Q: The target is nitrilotriacetate monooxygenase component B from Leptospiraceae.

Target sequence: MPFSADEFKNSLSHFASGVTVVTFSDTTRAGGLTVSSFSSLSLDPPLVLFNLQKNIASHDPLLASGLFTVNILSSDQQELSNQFASGKIDKHELIQKLACDLGHNGAPFLNGTLARIECELEKQVDGGDHTIVIGRVLFAISDDSKRPLLYYRRNYYNI

Starting nanobody, numbered sequentially along the chain: QVQLVESGGGLVQAGGSLRLSCAASGSTFIILIMGWYRQAPGKQRDFLAVITYSGYTYYADSVKGRFTISRDNAKNTAYLQMNSLKVEDTAVYYCAARLNDKILDGYWGQGTQVTVSS

Folding the sequences together gives this model.
Amino acid sequence: MPFSADEFKNSLSHFASGVTVVTFSDTTRAGGLTVSSFSSLSLDPPLVLFNLQKNIASHDPLLASGLFTVNILSSDQQELSNQFASGKIDKHELIQKLACDLGHNGAPFLNGTLARIECELEKQVDGGDHTIVIGRVLFAISDDSKRPLLYYRRNYYNI
Amino acid sequence: QVQLVESGGGLVQAGGSLRLSCAASGSTFIILIMGWYRQAPGKQRDFLAVITYSGYTYYADSVKGRFTISRDNAKNTAYLQMNSLKVEDTAVYYCAARLNDKILDGYWGQGTQVTVSS
Repeated sequence: MPFSADEFKNSLSHFASGVTVVTFSDTTRAGGLTVSSFSSLSLDPPLVLFNLQKNIASHDPLLASGLFTVNILSSDQQELSNQFASGKIDKHELIQKLACDLGHNGAPFLNGTLARIECELEKQVDGGDHTIVIGRVLFAISDDSKRPLLYYRRNYYNI
Repeated sequence: QVQLVESGGGLVQAGGSLRLSCAASGSTFIILIMGWYRQAPGKQRDFLAVITYSGYTYYADSVKGRFTISRDNAKNTAYLQMNSLKVEDTAVYYCAARLNDKILDGYWGQGTQVTVSS
């Protein structure tokens, strides 16, 4: 009967996943954040989703951007994951330093990734302390020469 | 090069309505996203609303329910319908757009004055 938030978080950490960084821009600034809650949703129409924490600096700017890239990280990109997860790093400056190119949708993307999925924002749905962001896929590409960055029990792994 | 021209500004009494237009002209392009911003004297430029090519919209909390953004893709024009105007809505209103030309900062219009009197 008693709910434990610690046991819930511990149980969730046992679900191994890839790692994504969502990158976006508006007419004044670019941004990005590390997201492990990425999921496919639909093939027709082509949709993906991820969960966006409401009380972070990137929340409103991402939703206002209307266009974003899901960057699926490769095994050698652990540092990018850490940088985009940090609240202490200016993501606009980071994207400029990385010299990110712009995708077909006009949003920045990270080079050297395992895959990228370029989206237009389709819908946002309230999910408690998160917003569910649903993206309509405009373009997707992968690099079969790369290996994934994995996340399991709060540690990074490779295969 | 691409130019954005706002129109429809002017003087209006509080409680009234105005419709702003932003027309884009220039070379062949697709406007991926269009948005509206405003700047009151001595203040920072504030975000108001955006609309994507397919019609997704997002609004700042300060104007949600009173302002409506729309676009006509065939005319490369965005509109801002402003209802229930307040004196605090007095500002220069700017249109902005990002195109399929891979210019991150996009393009800005010159602005149109909106003045709301009590």

A: Every structure and binding effect discussed here is computed rather than measured.

Q: What does the replacement Y58L do to the starting binder?

A: Y58, in CDR2, hydrogen-bonds to target D60 and rests against the helical residues L63 and A64. With leucine, predicted binding is much weaker, and no reliable binding arrangement emerges. Losing both the hydroxyl and the broad ring probably removes an anchor. The starting design remains the incumbent, the best so far.

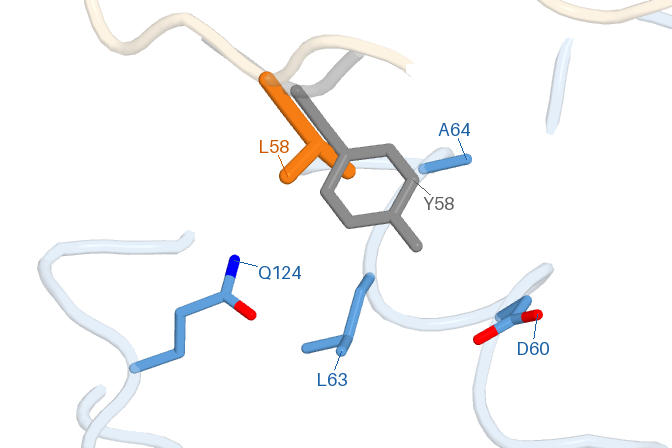
Y58L near target D60, L63 and A64, with the old side chain gray, the new one orange and target residues blue. Dashes in these pictures mark polar contacts in a single prediction; the text goes by what most predictions agree on, which may be fewer bonds.

Q: What about S54H, also in CDR2?

A: S54 hydrogen-bonds through its backbone and side chain to E120, on a target strand. The modelled interface improves, and S54H is carried forward. Histidine keeps both bonds and lies against target E120 and R136, so it likely adds contact surface without sacrificing polar pairing. Among other shifts, binder L32 reaches target N105.

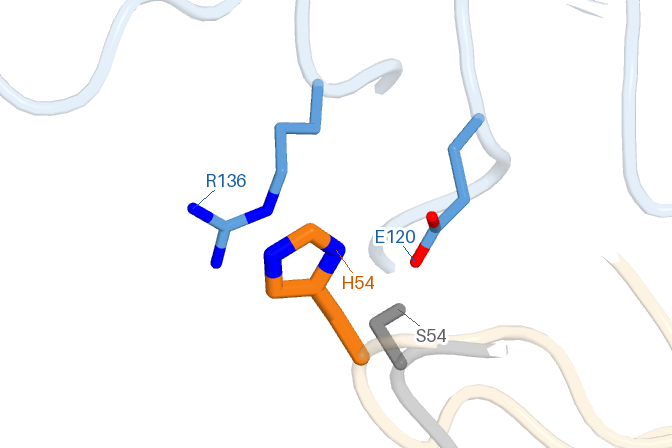
S54H beside target E120 and R136.

Q: How does I33A fare in CDR1?

A: I33 sits against target G66 and L67. Alanine comes out ahead in the prediction and joins the incumbent. It only grazes L67, but binder Y37 bonds to target T27, while binder Y56 and R98 pick up target G66 and D26, respectively. A smaller side chain may let the surrounding surface settle better.

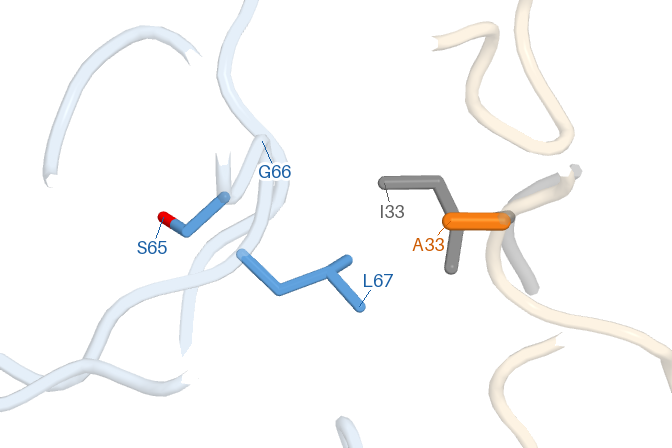
I33A next to target S65, G66 and L67.

Q: The next round combines Y56F, A96Q, K102R and I103T. What happens?

A: In CDR2, Y56 hydrogen-bonds to target Q124 and the L63 backbone, and contacts G66 and L121. In CDR3, A96 meets target T27, and K102 brushes target L102 and G106. Binder I103 bonds through its backbone to target S25 and leans on target D101, L102 and P108.

The modelled interaction gets stronger, and all four replacements are kept. F56 lies along the target strand from L121 to Q124. R102 hydrogen-bonds to the target L102 backbone, contacts G103, and bonds to H104 through both backbone and side chain, though it nears the positive target R116. Q96 and T103 make only glancing contact, and the bonds from binder Y37 to target T27 and binder R98 to target S25 disappear. The R102 network could explain the gain, but this round cannot separate the four.

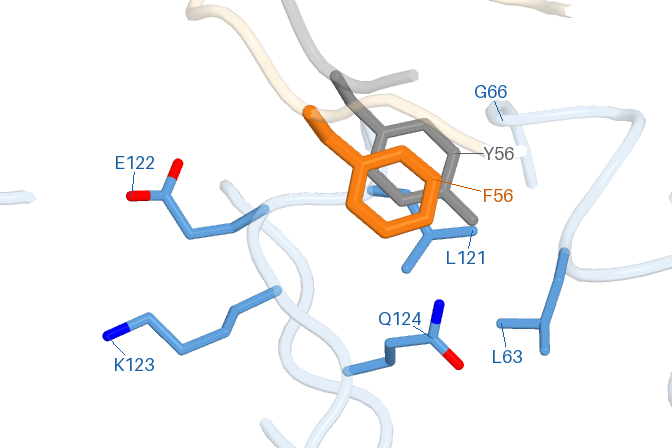
Y56F among target L63, G66 and L121 to Q124.

Q: What does Y53R do in CDR2?

A: Y53 uses its backbone to hydrogen-bond to target E120. The replacement is predicted to be neutral, so tyrosine stays. Arginine forms a salt bridge with E120, but binder T52 loses its hold on that glutamate, as does the H54 backbone. The new charge pairing seems merely to substitute for existing bonds.

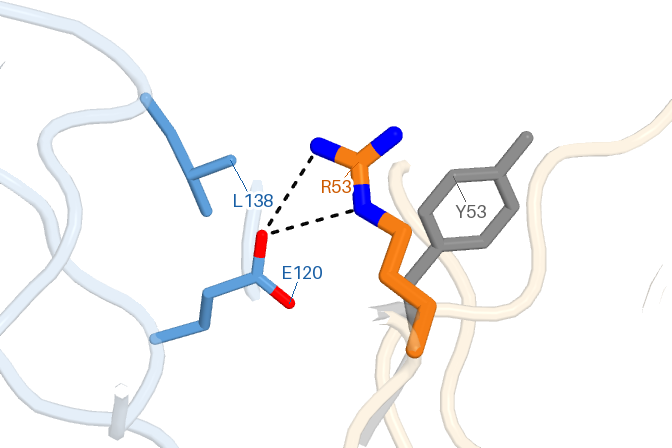
Y53R with target E120 and L138.

Q: And L104R, in CDR3?

A: Binder L104 rests on target L102. Predicted binding is about the same, and the incumbent stands. Arginine instead contacts target S25 and bonds to the backbones of D26 and T27, while binder Y58 loses target Q124. This looks like an even trade of hydrophobic contact for polar contact.

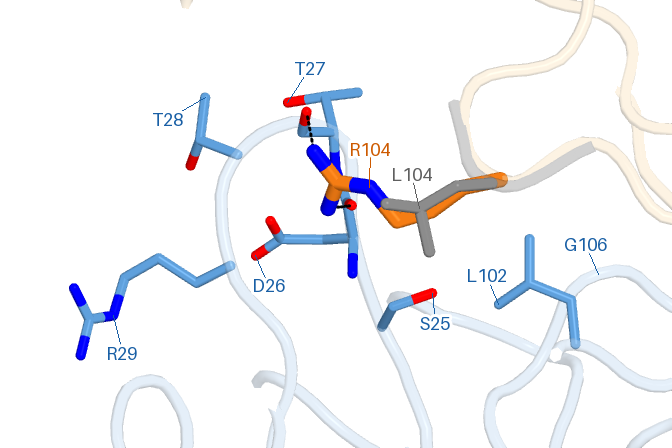
L104R near target S25, D26, T27 and L102.

Q: What if F56Y restores the original tyrosine?

A: F56 covers target L121 through Q124. The modelled interface is essentially as good either way, and phenylalanine is retained. Tyrosine regains the bond to the target L63 backbone but gives up K123. The shared ring probably matters more than the hydroxyl, which suggests that Y56F alone does not account for the earlier combined gain.

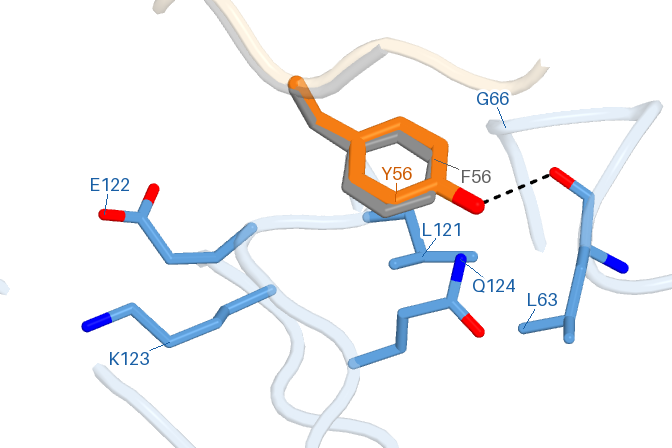
F56Y alongside target L63 and L121 to Q124.

Q: How does T52P turn out?

A: T52, in CDR2, fits against target G66 and E120 and hydrogen-bonds to the latter. Proline is predicted to be strongly deleterious and is dropped. The binder has no dependable placement, perhaps because proline removes the hydroxyl and constrains the backbone leading into Y53 and H54.

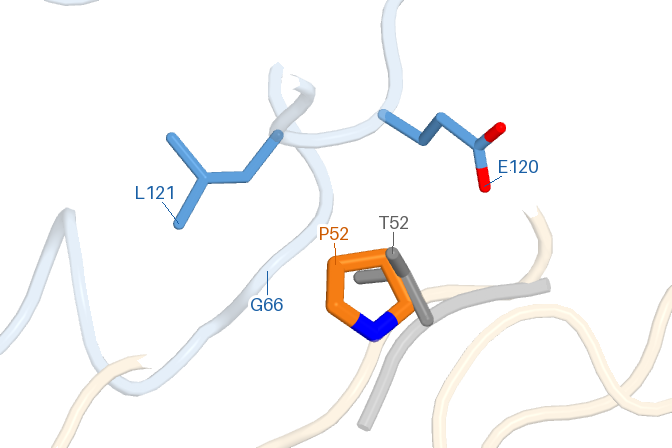
T52P by target G66, E120 and L121.

Q: And T52S at the same position?

A: This starts from the same threonine contacts with target G66 and E120. Serine comes out far behind in the prediction, so T52 stays. It bonds to the target L121 backbone instead, and binder H54 loses its backbone bond to E120. A hydroxyl alone appears insufficient; threonine's methyl group may fill space and orient it toward E120.

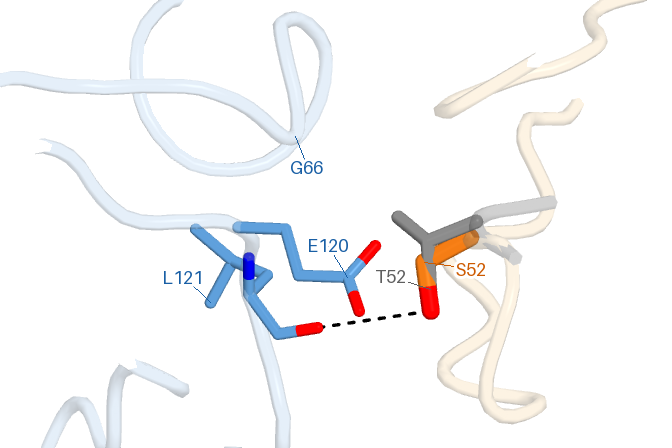
T52S with target G66, E120 and L121.

Q: What comes of V50F, F56V, N100R and D101Y together?

A: In CDR2, V50 touches target A64, and F56 lies along L121 to Q124. In CDR3, N100 skims target H104, while D101 pairs with it backbone to backbone. The modelled interface deteriorates sharply, and none is kept. With no trustworthy complex to inspect, crowding at position 50 and loss of the ring at 56 are only possible causes.

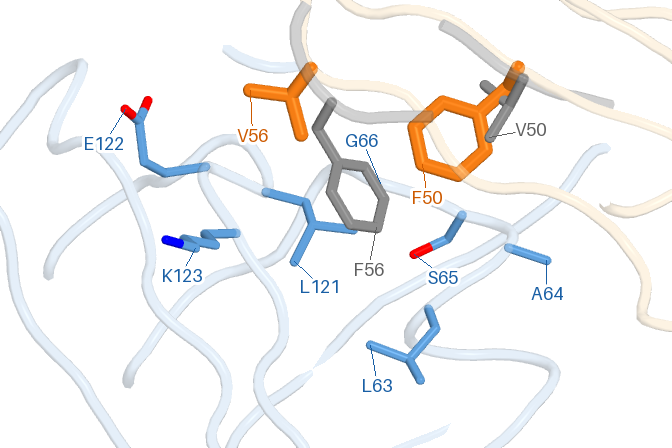
F56V and V50F near target A64, G66 and L121 to K123.

Q: Another round brings L32F, T52I, Y58F and N100I. How does it compare?

A: L32, in CDR1, contacts target L67, N105 and L138. Binder T52 and Y58 hydrogen-bond to target E120 and D60, respectively, and N100 lightly meets target H104. Predicted binding is far weaker, leaving the incumbent unchanged. No convincing arrangement is found. Removing both hydroxyls is a plausible cause, consistent with earlier rounds at 52 and 58, but no single replacement can be blamed.

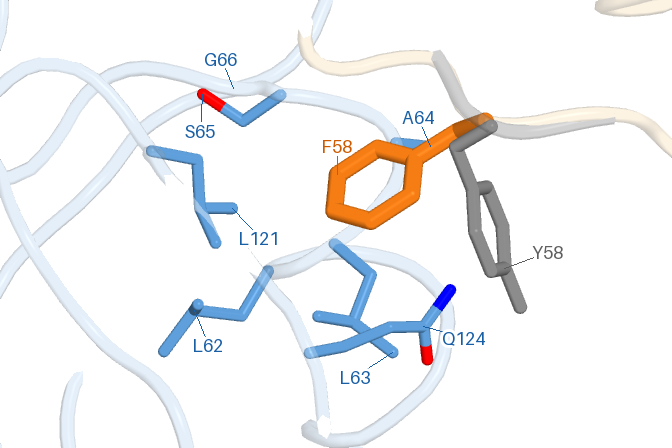
Y58F, overlaid on the earlier design's pose, near target L63, A64 and Q124.

Q: What is the effect of Q96S?

A: Binder Q96 only just reaches target T27. The replacement comes out level in the prediction and is not adopted. Serine makes no lasting target contact. Binder R98 regains its bond to target S25 but loses packing against S65, and binder Y37 slips off target T27. Position 96 seems to contribute little with either residue.

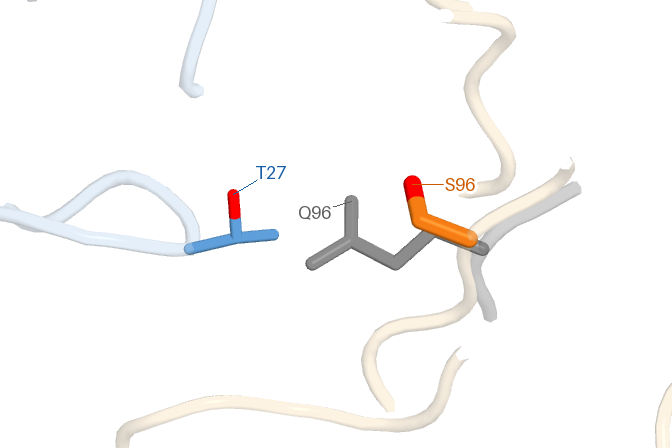
Q96S beside target T27.

Q: What about T52R?

A: The incumbent's threonine sits against target G66 and bonds to E120. With arginine, the modelled interaction gets much weaker, and T52 again stays. The binder cannot be placed with confidence, despite a charge that complements E120. Taken with the other replacements here, this suggests a site that needs threonine's particular size, branching and hydroxyl.

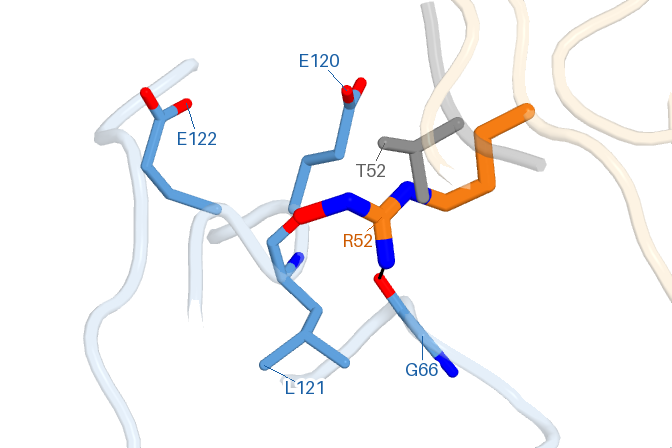
T52R near target G66 and E120 to E122.

Q: How do H54K, F56W, L99Q and N100Y fare as a set?

A: Binder H54 engages target E120 and R136, and F56 covers the strand from L121 to Q124. Binder L99 and N100 both graze target H104, with L99 also brushing N105. The set is predicted to be highly deleterious and is discarded. There is no reliable complex whose contacts could explain why, though lysine might disturb the E120 bonds, or tryptophan might be too bulky.

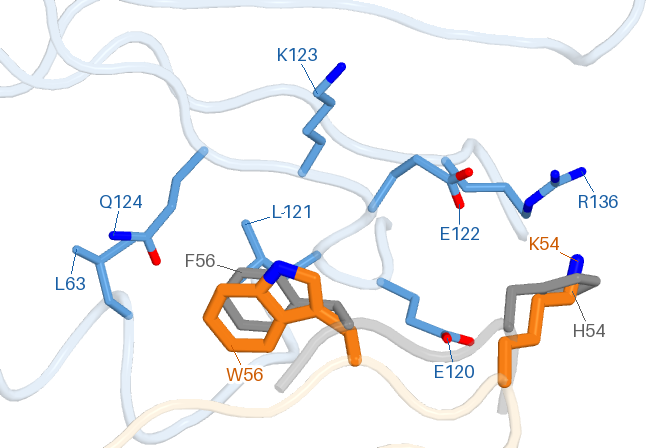
F56W and H54K with target E120 to Q124 and R136.

Q: What does R98Q do in CDR3?

A: In the incumbent, R98 hydrogen-bonds to both the backbone and side chain of target S65 and lies against L67. Predicted binding becomes much weaker, so arginine is retained. The variant finds no well-defined position on the target. Glutamine is shorter and uncharged, and probably cannot reproduce arginine's reach and hydrogen bonding.

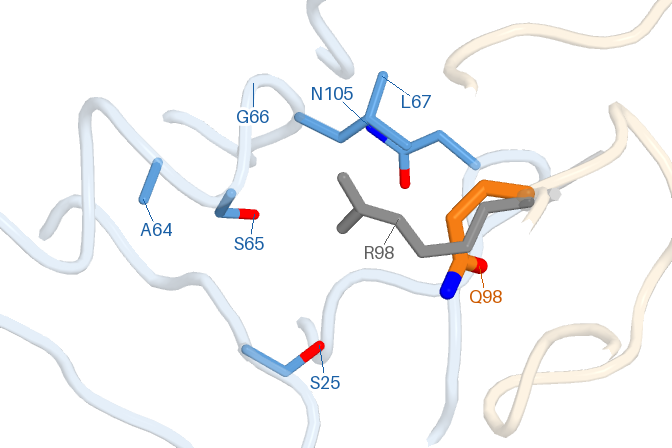
R98Q, overlaid on the earlier design's pose, near target S25, S65 and L67.

Q: Which design is best overall?

A: The one carrying I33A, S54H, Y56F, A96Q, K102R and I103T. It comes out far ahead of the start in the prediction, with a confidently modelled interface.

Its sequence is: QVQLVESGGGLVQAGGSLRLSCAASGSTFIILAMGWYRQAPGKQRDFLAVITYHGFTYYADSVKGRFTISRDNAKNTAYLQMNSLKVEDTAVYYCQARLNDRTLDGYWGQGTQVTVSS

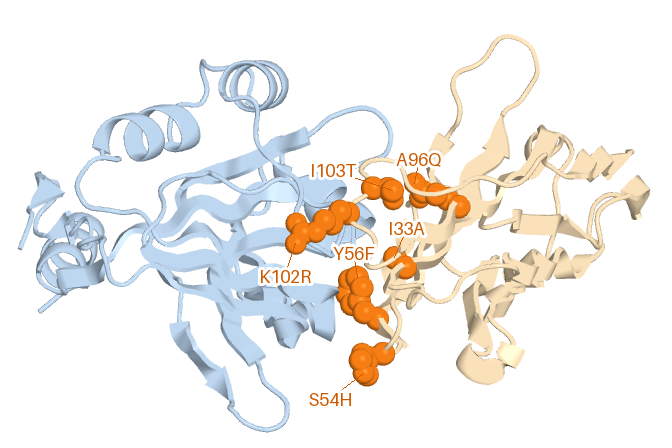
The whole final complex, with the target pale blue, the binder pale orange and side chains that differ from the start as orange spheres.

Q: What does this target want from a binder?

A: The predictions favor a CDR2 organized around target E120, with threonine at 52, backbone bonds from 53 and 54, and histidine at 54. They also favor phenylalanine or tyrosine at 56 along the target strand, and tyrosine at 58 against target D60, L63 and A64. In CDR1, small alanine is preferred to isoleucine at 33. In CDR3, arginine at 98 holds target S65, and arginine at 102 engages the loop around target H104, although its benefit is predicted only as part of a group.

The changes to avoid are replacing T52, even with serine, swapping Y58 for leucine, and shortening R98 to glutamine. Binder positions 53, 96 and 104 appear more tolerant, but a new salt bridge or hydrogen bond brings no predicted gain here when it merely trades away existing contacts.